# Side-chain swaps in a minibinder against an Smr/MutS family protein

The target was an Smr/MutS family protein from Polynucleobacter.

Target sequence: MPKEKTYLCLCLDCGGQRQLIGNCRLCDSAQTPEAITETLIFNMELGYPTIEEAIDKFESYLDAAYDAGFKSMVVIHGYGSSGSGGGIKQTMRRHLEGNYYLPKVGSYYFGEDLKVGNEAFEELLKARSSIKKNQSHFLGNAGTSVLLLG

Starting binder: NEARRRIREFLRRRRDRPENHLIGVLLNILETEEEIRRLERELRRNPAEAERLERDIAYNRAQLRRVRALAESFADRTGVRIVLPPQ

The two are predicted to dock like this:
């Protein structure tokens, strides 16, 4: 038997735990689910996507995460030591700095700027204290950005 | 350049001011135009990668249209009049 999966959302029609994207696999509900945790971790590089594919998928997940009530996203875009992953990072950060996602993304932080004891990290924890349990993904990590939703 | 980097750092800390959103978008237009030019130069130097480079150029041209529309939206919201260079 397959192992039980931990899901991040609750179906508003049947009450079952479910995935963020698509219809509820238990009752086929198309209704937006409700987040049962505050932070979504999203890896843009999975599946070796083109820049366009990575950004399109991120935008779909951002919209869904916002509607489901997630409070933050940790976005893993890589930092591109060879160049193929660097285009995704460059584009993601250009979009953030260009305010493509306002008002859904209220604030954002670059992982390399988030260090224990610095002002940016203190601001992040004050705004979203629960994200500390995810800090191993982003702390000092130039391959990540942290987004505050709403 | 150093001035642009400092402006980006300032804007990142002041996202609660709507006028700063427009400045960030305007800088993004310039950076997207620069990226298109860089990719076009790379395409001339490296025709073996033409399929990838042409795809990336087309994507950035679409993003340039999107960010120009966004700049007009933020300008309307803030009452600031902008004139964007033609593309």
């Amino acid at each position: 038997m397959p192992k039980e999966k931990t899901y991040l959302c609750l179906c508003l029609d049947c009450g079952g735990q479910r995935q963020l994207i698509g219809n509820c696999r238990l009752c086929d509900s198309a209704q937006t689910p409700e987040a049962i945790t505050e932070t979504l971790i999203f890896n843009m590089e999975l599946g070796y996507p083109t820049i366009e594919e990575a950004i399109d998928k991120f935008e779909s997940y951002l919209d869904a995460a916002y509607d489901a009530g997630f409070k933050s996203m940790v976005v893993i875009h890589g930092y591109g030591s060879s160049g193929s992953g660097g285009g995704i990072k460059q584009t993601m950060r250009r979009h953030l700095e260009g305010n493509y996602y306002l008002p859904k993304v209220g604030s954002y932080y670059f992982g390399e700027d988030l260090k224990v004891g610095n002002e940016a990290f203190e601001e992040l924890l004050k705004a979203r204290s629960s994200i500390k349990k995810n800090q191993s993904h982003f702390l000092g990590n130039a391959g990540t950005s942290v987004l505050l939703l709403g | 350049n150093e001035a642009r980097r400092r402006i980006r750092e300032f804007l990142r800390r002041r996202r609660d001011r709507p006028e700063n959103h427009l400045i960030g978008v305007l800088l993004n237009i310039l950076e997207t135009e620069e990226e298109i030019r860089r990719l076009e130069r790379e395409l001339r130097r490296n025709p073996a990668e033409a399929e990838r480079l042409e795809r990336d150029i087309a994507y950035n041209r679409a993003q340039l249209r999107r960010v120009r529309a966004l700049a007009e939206s933020f300008a309307d919201r803030t009452g600031v009049r902008i004139v964007l260079p033609p593309q």

All structures and effects were judged from a computer model of the interface, and none was measured in a laboratory.

## H21S and N28W

The first candidate carried H21S and N28W in helix 2, and computed binding fell sharply against the starting template. The binder's His21 had rested against the target's Leu102, while its Asn28 hydrogen-bonded to the backbone of target Arg94. With both replaced, the binder could not be placed reliably. Tryptophan may have been too bulky so near the target's backbone, though neither swap was tested alone.

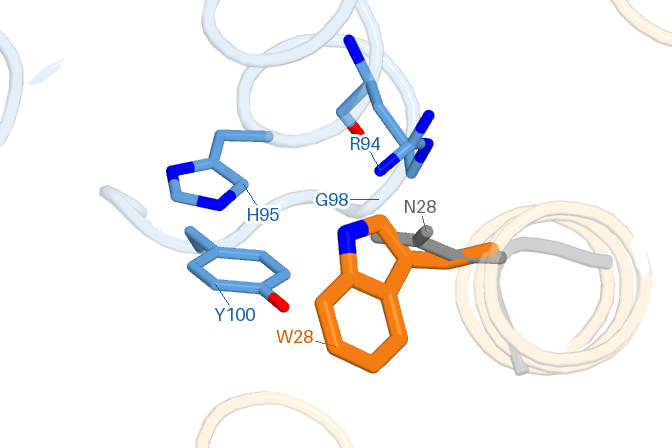
N28W laid onto the template's pose, with the old side chain gray, the new one orange, and target Arg94, His95, Gly98 and Tyr100 blue. Throughout, dashed lines are the polar contacts of just the one model drawn; some don't hold up in repeat predictions, and the text doesn't count them.

## L70V

With L70V alone, in helix 3, the modelled interface deteriorated severely. Leucine had packed against the ring of the target's Tyr100, and the candidate had no convincing bound arrangement. Valine is also hydrophobic, but was probably too short to reach the ring.

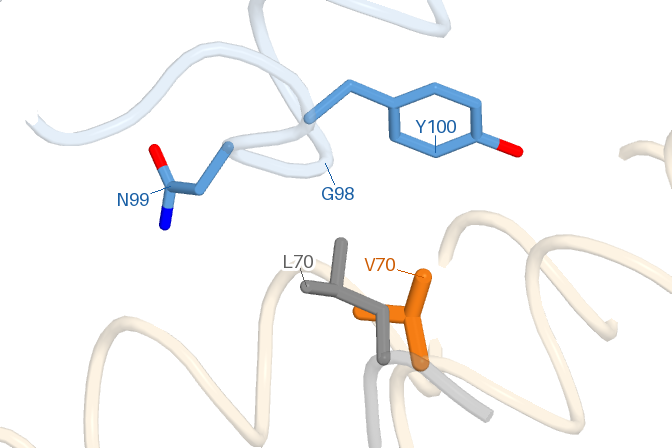
L70V beside target Gly98, Asn99 and Tyr100.

## R15I, N20V, T32I and N60F

Together, R15I, N20V, T32I and N60F were computed to be very unfavorable. The binder's loop residue Arg15 had hydrogen-bonded to target Asn99 and the backbone of Val105 and Gly106, and binder Asn60 to target Arg94. The other two positions had made only glancing contact. Hydrophobic side chains cannot supply those bonds, which may be why no dependable complex emerged.

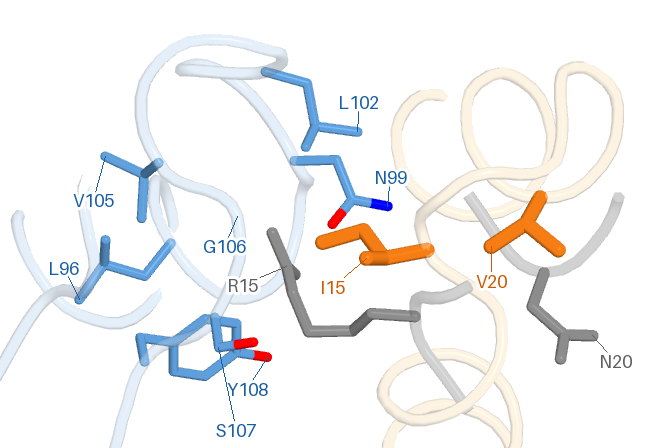
R15I and N20V near target Asn99, Val105, Gly106 and Tyr108.

## V25A

The helix 2 swap V25A was expected to enhance affinity greatly, and this candidate became the template. Valine and alanine both just grazed the target's Gly98 and Asn99, so direct contacts did not explain the gain. Elsewhere, binder Asn28 reached target Tyr100 and binder Glu35 formed a salt bridge with target Arg94, while some bonds to the target's backbone disappeared. A smaller side chain perhaps let the helix settle more comfortably.

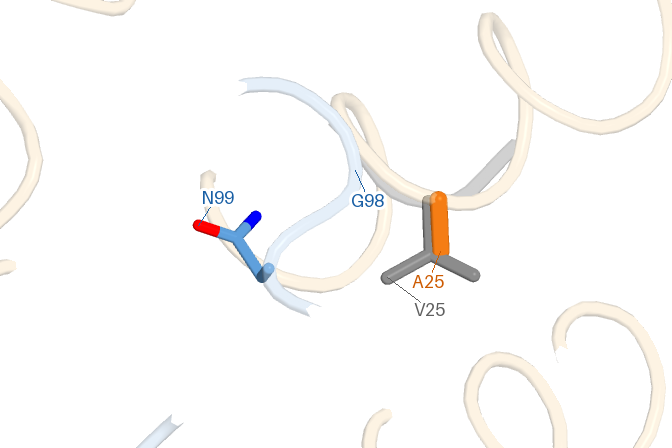
V25A opposite target Gly98 and Asn99.

## Q63M and F74N

Computed binding dropped steeply with Q63M and F74N in helix 3. Binder Gln63 had hydrogen-bonded to target His95, and binder Phe74 had lain against target Asn99 and Leu102. The candidate lacked a reliable docking position, plausibly through losing the polar bond, the aromatic packing or both.

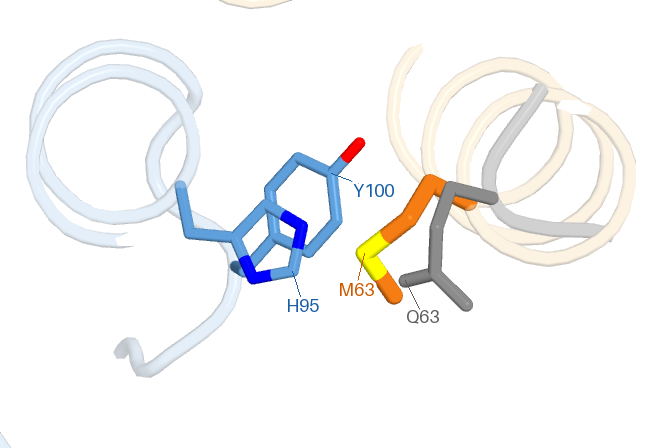
Q63M overlaid on the template's pose, with target His95 and Tyr100.

## N28T and Q63D

The modelled interface improved with N28T and Q63D, and both were carried forward. In helix 2, Thr28 gave up asparagine's contact with target Tyr100 but hydrogen-bonded to the target's backbone at both Arg94 and Gly98. The binder's Asp63 kept the bond to target His95, added one to Tyr100 and formed a salt bridge with Arg94. A carboxylate seems well suited to these donors and the positive charge, although the credit could not be divided between the swaps.

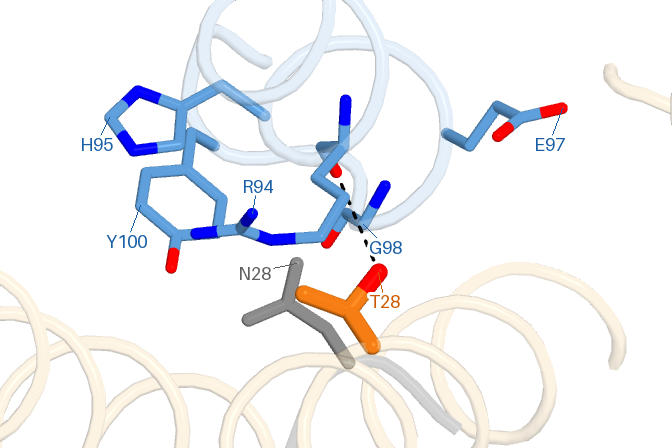
N28T among target Arg94, Gly98 and Tyr100.

## V67Y

V67Y, in helix 3, was expected to reduce affinity greatly. Valine had packed against target Tyr100, and tyrosine kept that contact while adding hydrogen bonds to target His95 and the Arg94 backbone. However, the binder's Thr32 lost its hydrogen bond to that arginine, and its Asp63 lost the salt bridge. The large ring apparently disturbed more valuable interactions than it made.

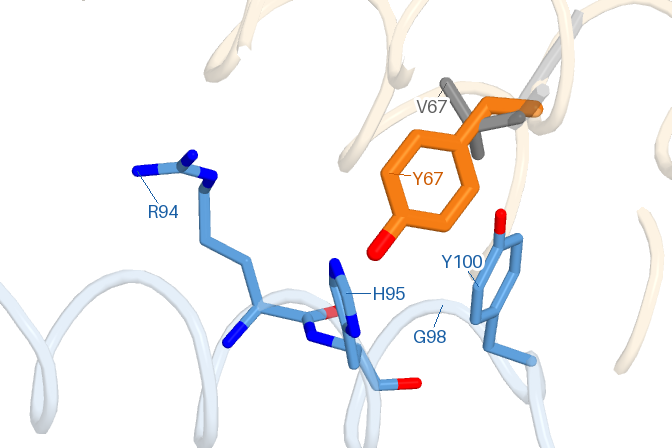
V67Y beside target Arg94, His95 and Tyr100.

## G24K and R55Y

Pairing G24K with R55Y sent computed binding far down. In helix 2, Gly24 had skimmed the target from Glu97 to Asn99, while Arg55 in helix 3 had leaned on target Thr50. No trustworthy pose remained. There may have been no room for lysine where glycine had sat, but the second swap could also have contributed.

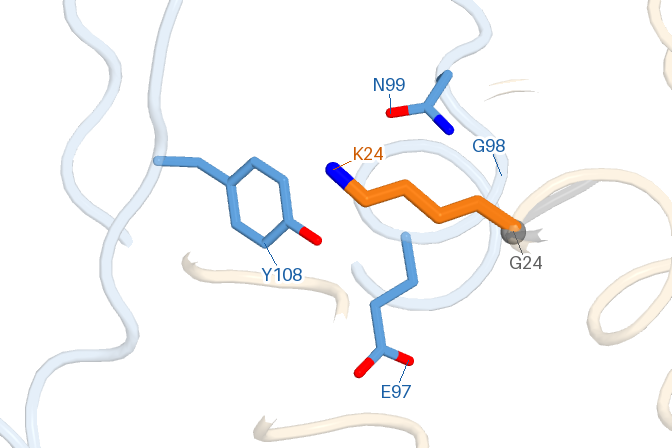
G24K superimposed on the template's pose, near target Glu97, Gly98, Asn99 and Tyr108.

## A25T and T28Y

A25T and T28Y were computed to be strongly unfavorable. Both enlarged helix 2 side chains facing the target around Gly98, and the second removed the threonine that had bonded to the backbone there. The binder no longer docked convincingly, which suggested crowding.

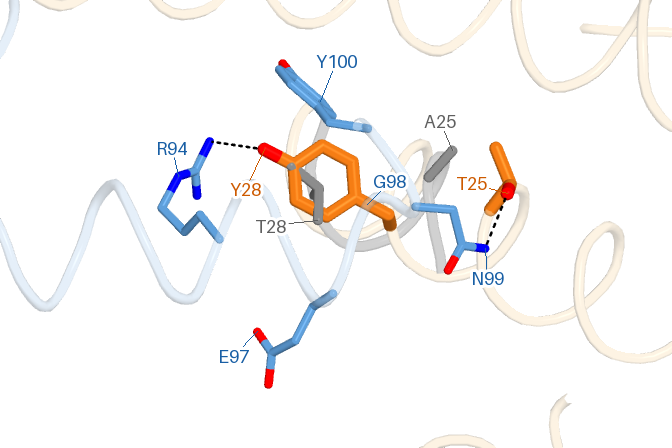
T28Y and A25T facing target Arg94, Gly98 and Asn99.

## R12V, D56F, Y59R and R66H

The modelled interface deteriorated badly under R12V, D56F, Y59R and R66H. The binder's Arg12 and Arg66 had formed salt bridges with target Glu97 and Glu59, respectively, and had packed against aromatic rings. Binder Tyr59 had covered target Ile51, Glu52 and Thr91, with binder Asp56 at the fringe. So much changed that the lack of a credible complex could not be traced to one swap.

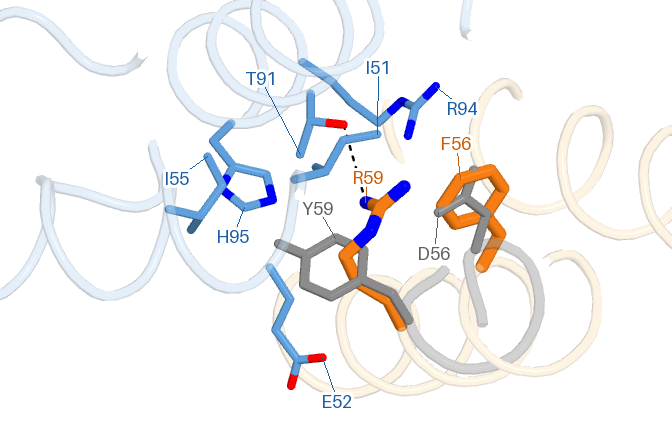
Y59R and D56F near target Ile51, Glu52 and Thr91.

## R15K, H21Q, T32E and L70V

Computed binding went down with R15K, H21Q, T32E and L70V. The binder's Glu32 gained a salt bridge with target Arg94, but packing thinned elsewhere: binder Lys15, Gln21 and Val70 no longer packed against target Ser107, Asn99 and Tyr100, respectively. The new charge pair seemingly could not compensate.

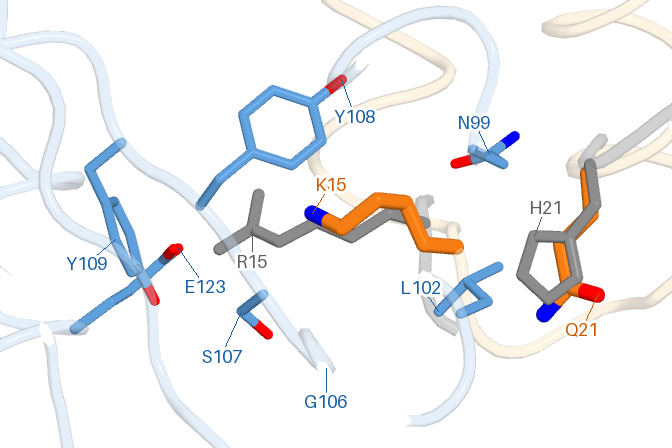
R15K and H21Q with target Asn99, Leu102, Ser107 and Tyr108.

## H21L, A25I, T28N and Y59F

A candidate bearing H21L, A25I, T28N and Y59F was expected to reduce affinity. Binder Leu21 and Phe59 preserved their predecessors' contacts, and binder Asn28 traded a bond to target Gly98 for extra packing. The contacts offered no clear cause, though the earlier gain from V25A made the bulkier isoleucine a suspect.

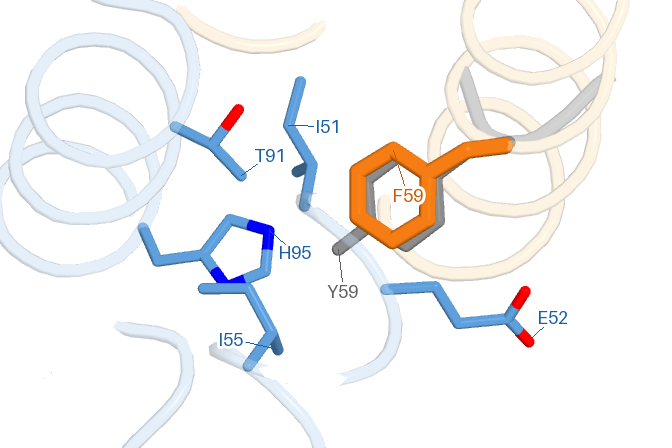
Y59F against target Ile51, Glu52 and Thr91.

## T32Q and R66Y

T32Q with R66Y was computed to be unfavorable. The binder's Gln32 still hydrogen-bonded to target Arg94, and its Tyr66 still lay against target Tyr100. Neutral tyrosine, however, could not keep arginine's salt bridge with target Glu59, a likely source of the decline.

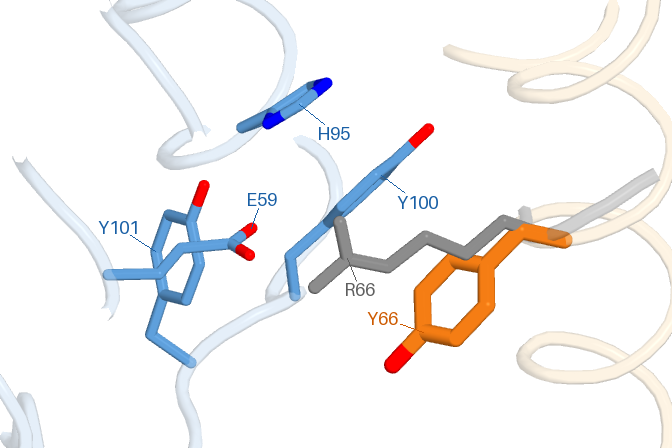
R66Y near target Glu59 and Tyr100.

## R15K, E31D, E35R and D56L

With R15K, E31D, E35R and D56L, the modelled interface deteriorated. Binder Lys15 retained its packing, Leu56 stayed peripheral, and the shorter Asp31 avoided the negative charge of target Glu97. Binder Arg35 bonded to target Gln90 but brought a positive charge close to target Arg94. That repulsion may have mattered, as may the bonds to the target's backbone lost by binder Arg8 and Thr28.

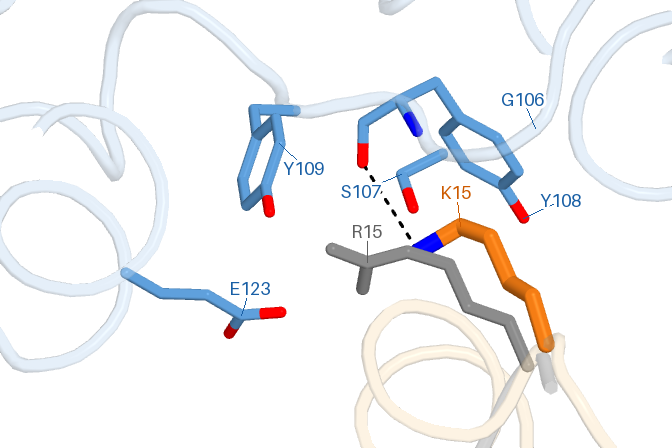
R15K alongside target Gly106, Ser107 and Tyr108.

## R15Q, G24K, T28Q and V67F

Computed binding plunged with R15Q, G24K, T28Q and V67F, leaving the binder's placement uncertain. Its Arg15 had lain along target Ser107 and Tyr108. The other swaps all added bulk opposite target Gly98 or Tyr100, so crowding was again a reasonable inference.

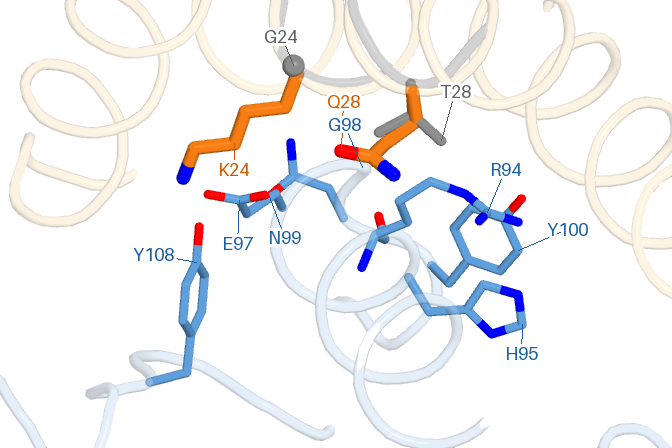
T28Q and G24K laid onto the template's pose, near target Arg94, Gly98, Asn99 and Tyr100.

## Y59I

On its own, Y59I in helix 3 was computed to be highly unfavorable. Tyrosine had spanned target Ile51, Glu52 and Thr91, whereas isoleucine reached only Glu52. The binder's Thr28 and Thr32 also lost their hydrogen bonds to target Arg94. This patch appeared to need the reach of a flat ring, which a branched side chain lacked.

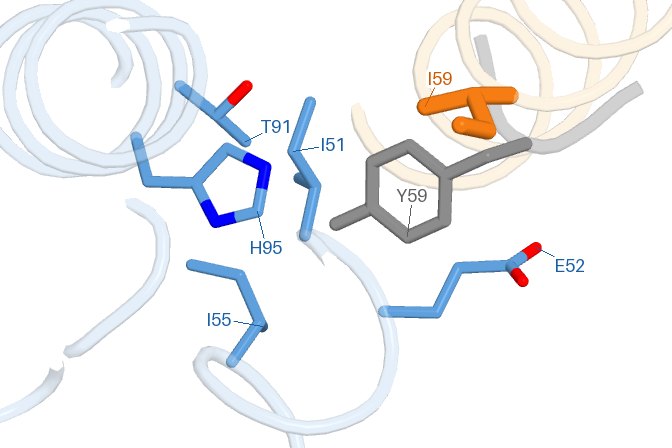
Y59I opposite target Ile51, Glu52 and Thr91.

## R8Y, T28N, E31D and Y59F

The combination of R8Y, T28N, E31D and Y59F was expected to enhance affinity and became the template. In helix 1, Tyr8 kept the packing against target Glu97 without arginine's salt bridge or backbone bond, while binder Asp31 eased a like-charge approach to that same glutamate. Binder Asn28 still bonded to the backbone of target Arg94, and binder Phe59 retained tyrosine's packing. T28N, E31D and Y59F had each appeared in losing candidates, so the gain may have come from R8Y or from the combination.

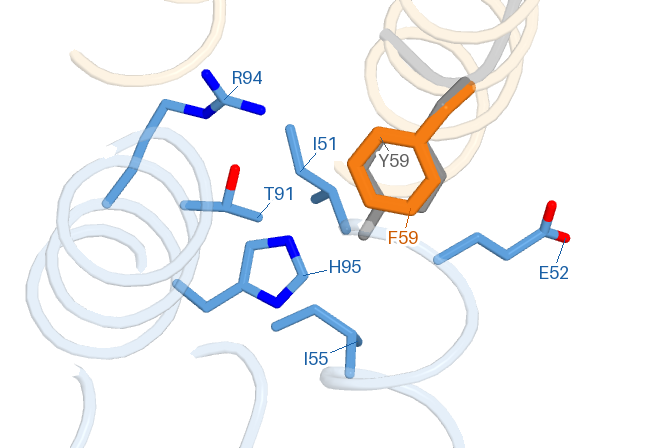
Y59F with target Ile51, Glu52, Thr91 and Arg94.

## What the target wants from a binder

That last template was the best design overall, with computed binding far above the start. It carried R8Y, V25A, E31D, Y59F and Q63D, position 28 having returned to asparagine.

Final binder: NEARRRIYEFLRRRRDRPENHLIGALLNILDTEEEIRRLERELRRNPAEAERLERDIAFNRADLRRVRALAESFADRTGVRIVLPPQ

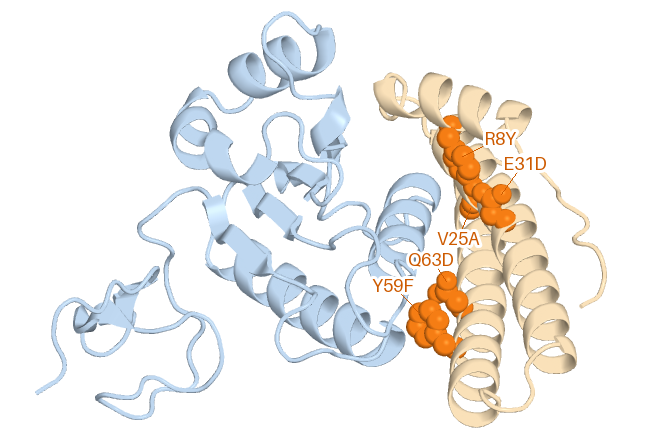
The final complex, with the target pale blue, the binder pale orange and side chains that differ from the start as orange spheres.

The predictions favored a binder fitted closely around the target's stretch from Arg94 to Tyr100. On helix 2, this meant small residues: glycine at 24, alanine at 25, and asparagine or threonine at 28. The target's Arg94 was best served by polar partners, namely binder Thr32, Asn60 and the acidic Asp63, while its Tyr100 suited hydrophobic packing from binder Val67 and Leu70.

Farther out, the preferred designs had an aromatic ring at binder position 59, Arg66 paired with target Glu59, and Arg12 and Arg15 over target Tyr108, although the arginines were only changed alongside other swaps. The predictions argued most directly against tyrosine at 67, valine at 70 and isoleucine at 59. Less directly, they discouraged bulk opposite target Gly98 and like charges beside target Arg94 or Glu97.